How can an antibody grip a helical surface where charged side chains lie right beside hydrophobic ones? This site mixes lysine, arginine and acidic residues with leucine and tryptophan, so a binder must cover nonpolar patches without leaving buried polar groups unpaired. The target is a transcriptional regulator from an unclassified Methylophaga, possibly just one domain of it.

Target sequence: MKPVNPIDKAIKLAGSQTELARLSDISQAAIWKMAKGHSRCSAESAVKIEKALNGAITRHELRPDLFDAVTAA

Starting antibody Fv: VH: EVQLQQSGPELVKPGASVKMSCKASGYIDPEAQMHWVKQKPGQGLEWIGYINPLVNITKYNEKFKGKATLTSDKSSSTAYMELSSLASEDSAVYYCARTDVDFQIAYWGQGTLVTVSA VL: NIMMTQSPSSLAVSAGEKVTMSCKSSQSLYDNYTDKYSLAWYQQKPGQSPKLLIYWASTRASGVPDRFTGSGSGTDFTLTISSVQAEDLAVYYCHQNYDGNTFGGGTKLEIK

Backbone model:
């Protein structure tokens, strides 16, 4: 199965949805809703997830409509 | 098939530190966590913590914060645990164990015996 | 912190008998992302490393004989060995990885 939803990638990197919630300080319920496509990842949540995973998934990957890719200028 | 080979037994004095290793070979899931587990003689299993080298995240059982330090070397597929300020209650077998694709702790090393003796 | 309580602490049975042992968690282990219970059982034979037997409460790990059955839901879980064999002499640990990681205290199985 290829990762289509970046939240599924984030959950896998964390090891579980509960661990992602703990690492990012986002509720487990909010993580679940984002993973199932029932809600959109907010700008704040995108930043929290990126920080929690030390950049292994970026805010640009989570919300490309809100954040530019961070590359050398 | 993943295999985990741990470093040999350690006989150490109270107050010293020890650093043990756990080398993974065979198929290595890059997202896998390496866990560490303590077992005192004749007693049960106690979870110490894990390291995920891909994302450079460590988590510790609160009981072991300040006692155990988990590191890794991705180029050699080796994880390390350092135990500091050793005391008699630290005498135990220490296992490394690695998660599978379903994040179950499925692959276990043979254990490293640490004996703290004056 | 999720606490894990196993019972009994030890038991002895004759070969061929059926054995059940209990594991209780201080909160539900249901993970609505995987739709599984985050509960595993491990076997540790004398002098050996632990070996994963059952995960997701009822899924046998590869190579585990059919006589080992995991069951339960919510906070109450059971490991059943339908016809105990001499090589089943071990301590059995339950483990949760729903939130953090916790092993139960173990159930020691002896074969008469």
């Amino acid at each position: 199965m290829k990762p289509v939803n970046p939240i599924d990638k984030a959950i896998k990197l964390a090891g579980s949805q509960t661990e992602l919630a703990r690492l990012s300080d986002i509720s487990q319920a909010a993580i679940w809703k984002m993973a199932k496509g029932h809600s959109r990842c907010s700008a704040e949540s995108a930043v929290k997830i990126e920080k929690a995973l030390n950049g292994a998934i970026t805010r640009h990957e989570l919300r490309p409509d809100l954040f530019d890719a961070v590359t050398a200028a | 098939e993943v295999q985990l080979q741990q470093s040999g037994p350690e006989l150490v004095k109270p107050g010293a530190s020890v650093k043990m290793s756990c080398k993974a070979s065979g198929y290595i899931d890059p997202e896998a966590q390496m866990h560490w587990v303590k077992q005192k003689p004749g007693q049960g299993l106690e979870w110490i913590g894990y390291i995920n080298p891909l994302v450079n995240i460590t988590k510790y059982n609160e009981k072991f914060k300040g006692k155990a330090t988990l590191t890794s070397d991705k180029s050699s597929s080796t994880a390390y645990m350092e135990l500091s300020s050793l005391a008699s209650e630290d005498s135990a077998v220490y296992y490394c164990a690695r998660t599978d694709v379903d994040f179950q702790i499925a692959y276990w090393g043979q254990g490293t015996l640490v004996t703290v003796s004056a | 912190n999720i606490m894990m309580t196993q019972s009994p602490s030890s038991l002895a049975v004759s070969a061929g008998e059926k054995v059940t042992m209990s594991c209780k968690s201080s909160q539900s282990l249901y993970d609505n992302y995987t739709d599984k219970y985050s509960l595993a059982w491990y076997q540790q034979k004398p002098g050996q490393s632990p070996k994963l037997l059952i995960y997701w409460a009822s899924t046998r790990a590869s190579g585990v004989p059919d006589r080992f059955t995991g069951s339960g839901s919510g906070t109450d879980f059971t490991l059943t060995i339908s016809s105990v064999q001499a090589e089943d002499l071990a301590v059995y640990y339950c483990h949760q990885n729903y939130d953090g990681n916790t092993f139960g205290g173990g159930t020691k199985l002896e074969i008469k």

All structures and outcomes here come from computed predictions, and no affinity is measured. Numbering is sequential along each chain. Binder residues are labelled heavy or light, and the others belong to the target. Each step mutates the reference, the best design so far.

## Step 1: heavy K59N

Q: Heavy K59, in CDR-H2, rests against R22 despite their like charges. In which direction does K59N shift predicted affinity?

A: Sharply downward, with no reliable binding pose. The long lysine may offer packing, or attraction to nearby E19, that outweighs the repulsion.

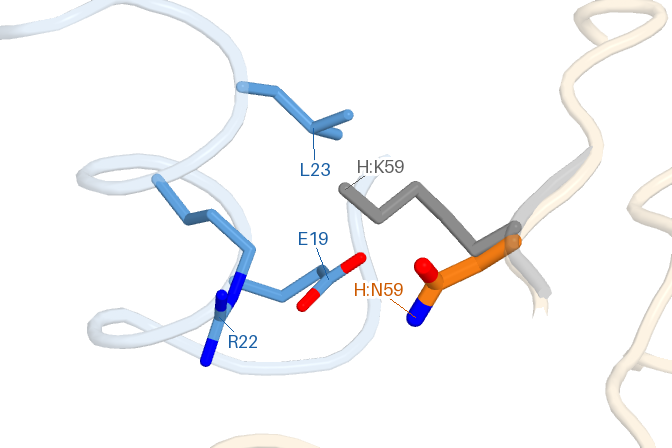
Heavy K59N, laid onto the reference pose near E19, R22 and L23, with the old side chain gray, the new one orange and target residues blue. The close-ups each come from a single predicted structure, whose polar contacts are dashed; a bond that most other predictions lack is treated as absent in the text.

## Step 2: light N32Y

Q: Light N32, in CDR-L1, hydrogen-bonds to Q17 and Q28 and lies against W32, which its backbone also bonds to. Does N32Y impair predicted binding?

A: Yes, severely, and the complex cannot be modelled with confidence. Tyrosine is probably too large to take over the small amide's bonds.

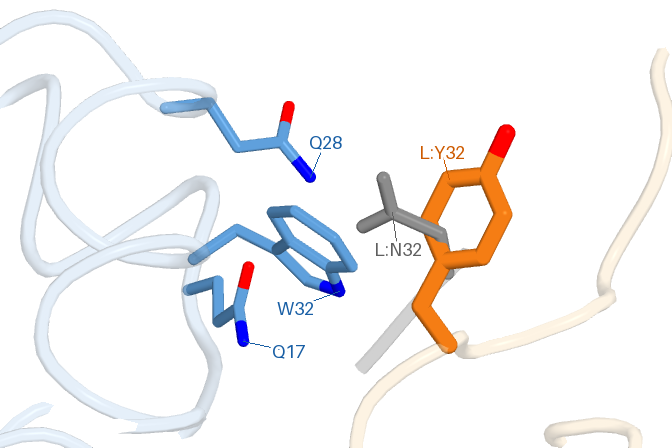
Light N32Y with Q17, Q28 and W32.

## Step 3: light Y33I

Q: Light Y33 hydrogen-bonds to D8 and presses against I11, Q17 and A35. Is predicted binding lower or higher after Y33I?

A: Lower. Isoleucine touches Q17, W32 and A35 but misses D8 and I11, suggesting that tyrosine's reach matters. New salt bridges to K9 and K36 elsewhere do not compensate.

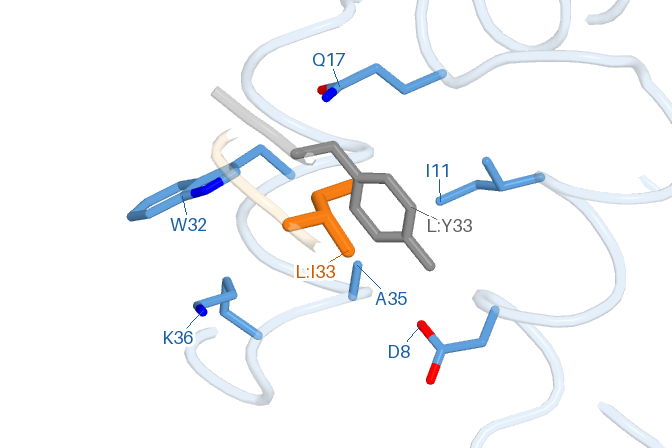
Light Y33I with D8, I11, Q17, W32, A35 and K36.

## Step 4: light D31E

Q: Light D31 hydrogen-bonds to Q17. Would you call D31E a gain or a loss for binding?

A: A large predicted loss, leaving the docking uncertain. The charge is unchanged, so the extra methylene may crowd the loop or misplace the carboxylate.

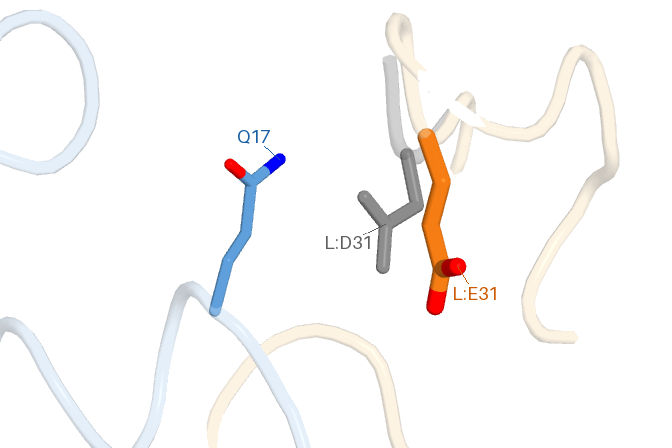
Light D31E, laid onto the reference pose beside Q17.

## Step 5: light Y33G/D99E

Q: Light Y33 contacts D8, I11, Q17 and A35, while light D99, in CDR-L3, sits against T18. Which way does Y33G/D99E move predicted affinity?

A: Far downward, and no dependable pose emerges. Removing the ring is a plausible cause given step 3, but the effects of these mutations cannot be separated.

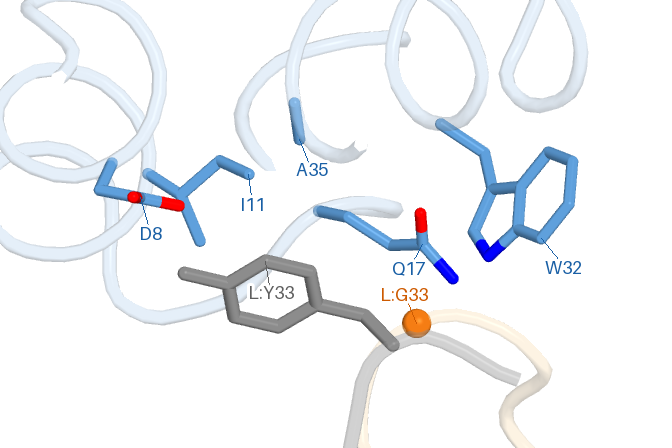
Light Y33G, laid onto the reference pose near D8, I11, Q17, W32 and A35.

## Step 6: heavy Q33L

Q: Heavy Q33, in CDR-H1, only grazes A14 and G15. Does Q33L impair predicted binding?

A: No, it improves it, and this variant becomes the reference. Leucine merely brushes L13 and G15, but its neighbours adjust. Heavy D29 gains a salt bridge with K12, heavy E31 meets K9, and heavy Y50 trades its bond to E19 for one to the A14 backbone. Light D31 lets go of Q17. A nonpolar side chain may settle here more easily than an amide.

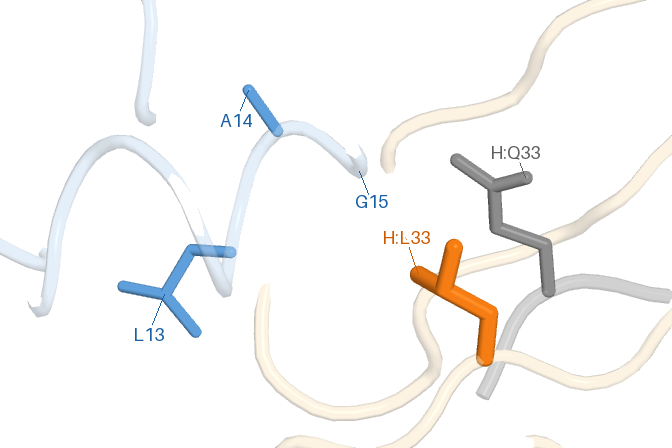
Heavy Q33L with L13, A14 and G15.

## Step 7: heavy V101L

Q: Heavy V101, in CDR-H3, has only glancing contact with K12. Is predicted binding lower or higher after V101L?

A: Essentially the same, so the reference stays. Leucine also just skims K12, and its added bulk apparently finds nothing to fill.

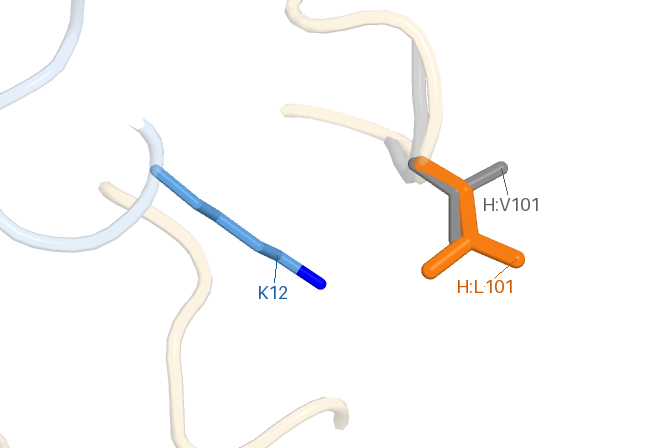
Heavy V101L beside K12.

## Step 8: light Y33F

Q: Light Y33 still bonds to D8 and covers I11, Q17 and A35, while its backbone bonds to K36. Is Y33F a gain or a loss, in your view?

A: A predicted loss. Phenylalanine keeps the packing and the backbone bond but cannot hydrogen-bond to D8. Isoleucine lacks that bond too, so the hydroxyl probably matters, although contacts with I11 and K36 also fall away elsewhere.

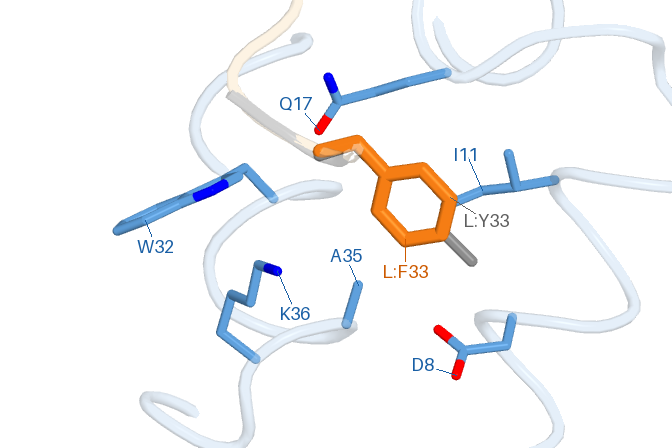
Light Y33F with D8, I11, Q17, W32, A35 and K36.

## Step 9: heavy L33R

Q: Heavy L33 lightly touches L13 and G15. In which direction does L33R shift predicted affinity?

A: Steeply downward, with no trustworthy pose. Arginine likely forces a long, charged side chain into a confined spot near K12.

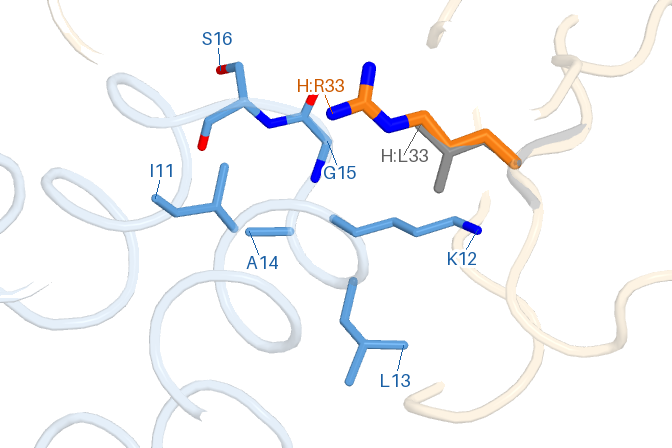
Heavy L33R, laid onto the reference pose beside target residues I11 through S16.

## Step 10: heavy Y50Q

Q: Heavy Y50, in CDR-H2, hydrogen-bonds to the A14 backbone. Does Y50Q impair predicted binding?

A: No, it stays about level, and the reference is kept. Glutamine loses the bond and only skirts A14 and E19, so that bond seems dispensable.

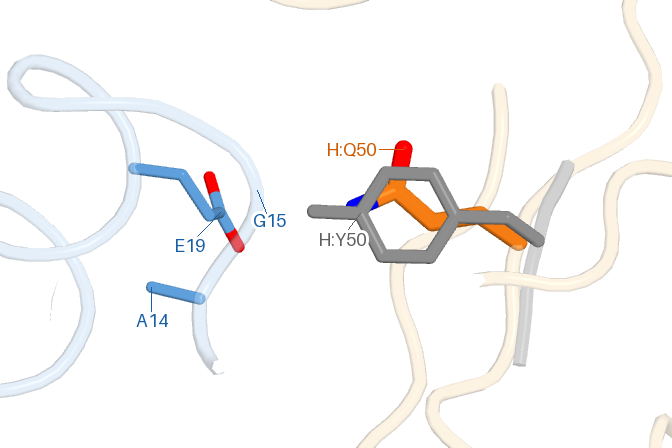
Heavy Y50Q with A14, G15 and E19.

## Step 11: heavy V55A

Q: Heavy V55, in CDR-H2, leans on L13, and its backbone hydrogen-bonds to N54. Is predicted binding lower or higher after V55A?

A: Higher, making this the new reference. The backbone bond survives, and heavy N52 and heavy L54 take over the packing against L13. The smaller side chain probably lets the loop sit closer.

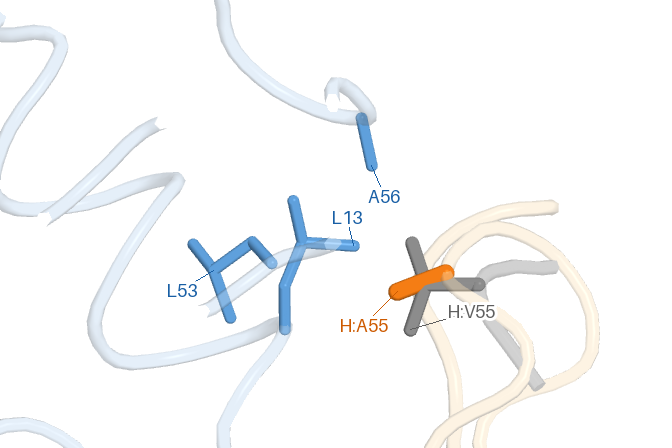
Heavy V55A with L13, L53 and A56.

## Step 12: light D35E

Q: Light D35, in CDR-L1, scarcely reaches K36 in the current reference. Would you judge D35E a gain or a loss?

A: Neither, by prediction, and it is not carried forward. Glutamate forms a salt bridge with K36, but such a pair may gain little if water competes for both charges.

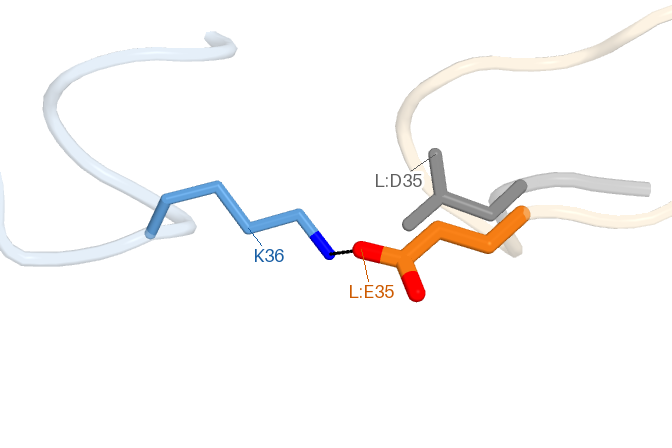
Light D35E beside K36.

## Step 13: light Y98R

Q: Light Y98, in CDR-L3, makes faint contact with S16, T18 and Q28. Which way does Y98R move predicted affinity?

A: Neither way appreciably, so the reference stands. Arginine hydrogen-bonds to T18, perhaps only repaying the cost of fixing a flexible side chain.

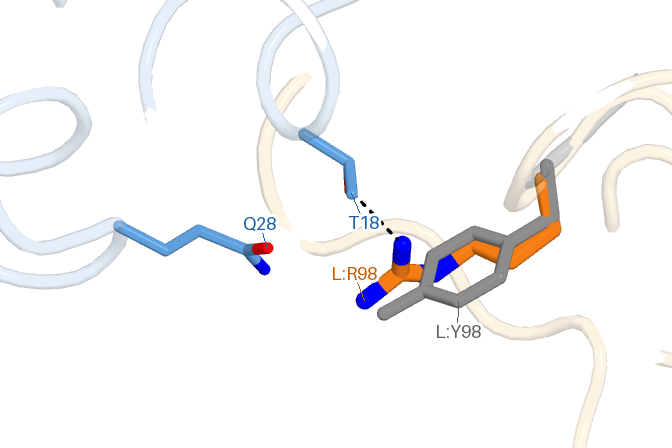
Light Y98R with T18 and Q28.

## Step 14: heavy I57V/F103M

Q: Heavy I57, in CDR-H2, rests on L23 and L53, and heavy F103, in CDR-H3, on I11 and K12. Does I57V/F103M impair predicted binding?

A: No, it improves it, and both mutations enter the reference. Valine keeps only L53, methionine lies against K12 and G15, and heavy L33 and heavy Y50 close onto G15. Slimmer side chains may allow a snugger fit, though neither mutation can be credited alone.

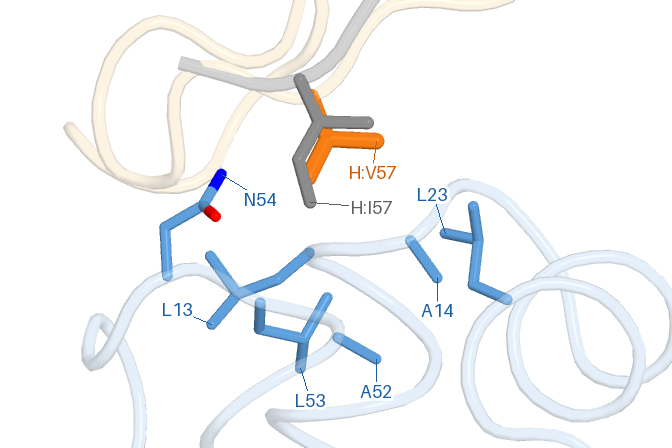
Heavy I57V with L13, A14, L23, A52, L53 and N54.

## Step 15: heavy A55W

Q: Heavy A55 hydrogen-bonds to N54 through its backbone. Is predicted binding lower or higher after A55W?

A: Much lower, and the binder can no longer be placed reliably. With alanine ahead of valine and tryptophan far behind, space here appears tight.

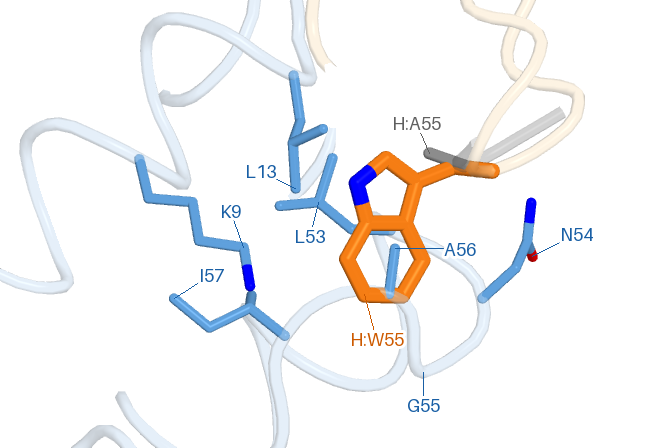
Heavy A55W, laid onto the reference pose near target K9, L13 and L53 through I57.

## What the predictions favor

The best design comes from step 14 and carries heavy Q33L/V55A/I57V/F103M. Its interface is modelled with confidence, and its predicted binding is far better than that of the start.

Final sequence: VH: EVQLQQSGPELVKPGASVKMSCKASGYIDPEALMHWVKQKPGQGLEWIGYINPLANVTKYNEKFKGKATLTSDKSSSTAYMELSSLASEDSAVYYCARTDVDMQIAYWGQGTLVTVSA VL: NIMMTQSPSSLAVSAGEKVTMSCKSSQSLYDNYTDKYSLAWYQQKPGQSPKLLIYWASTRASGVPDRFTGSGSGTDFTLTISSVQAEDLAVYYCHQNYDGNTFGGGTKLEIK

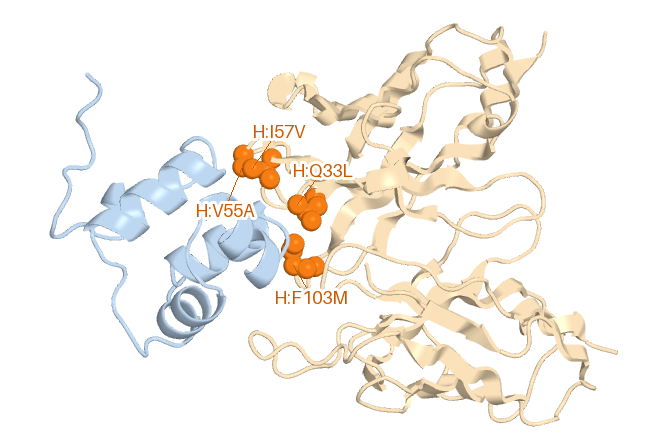
The final complex, with the target pale blue, the binder pale orange and the mutated side chains as orange spheres.

On the heavy chain, the predictions favor close, mostly nonpolar packing over K12 through G15: leucine at 33, alanine at 55, and valine at 57 together with methionine at 103. Acidic heavy D29 and E31 pair with K12, and heavy K59, which forms a salt bridge with E19 in the final model, is worth keeping.

On the light chain, they favor a short acid at 31, a small amide at 32 against Q17 and W32, and tyrosine at 33, whose ring covers I11 and A35 while its hydroxyl reaches D8. Heavy 50 and 101 and light 35 and 98 tolerate the replacements tried, without predicted benefit.

They argue against arginine at heavy 33, bulk at heavy 55 or light 32, lengthening light D31, and stripping the hydroxyl from light Y33. An added salt bridge or hydrogen bond does not by itself ensure stronger predicted binding.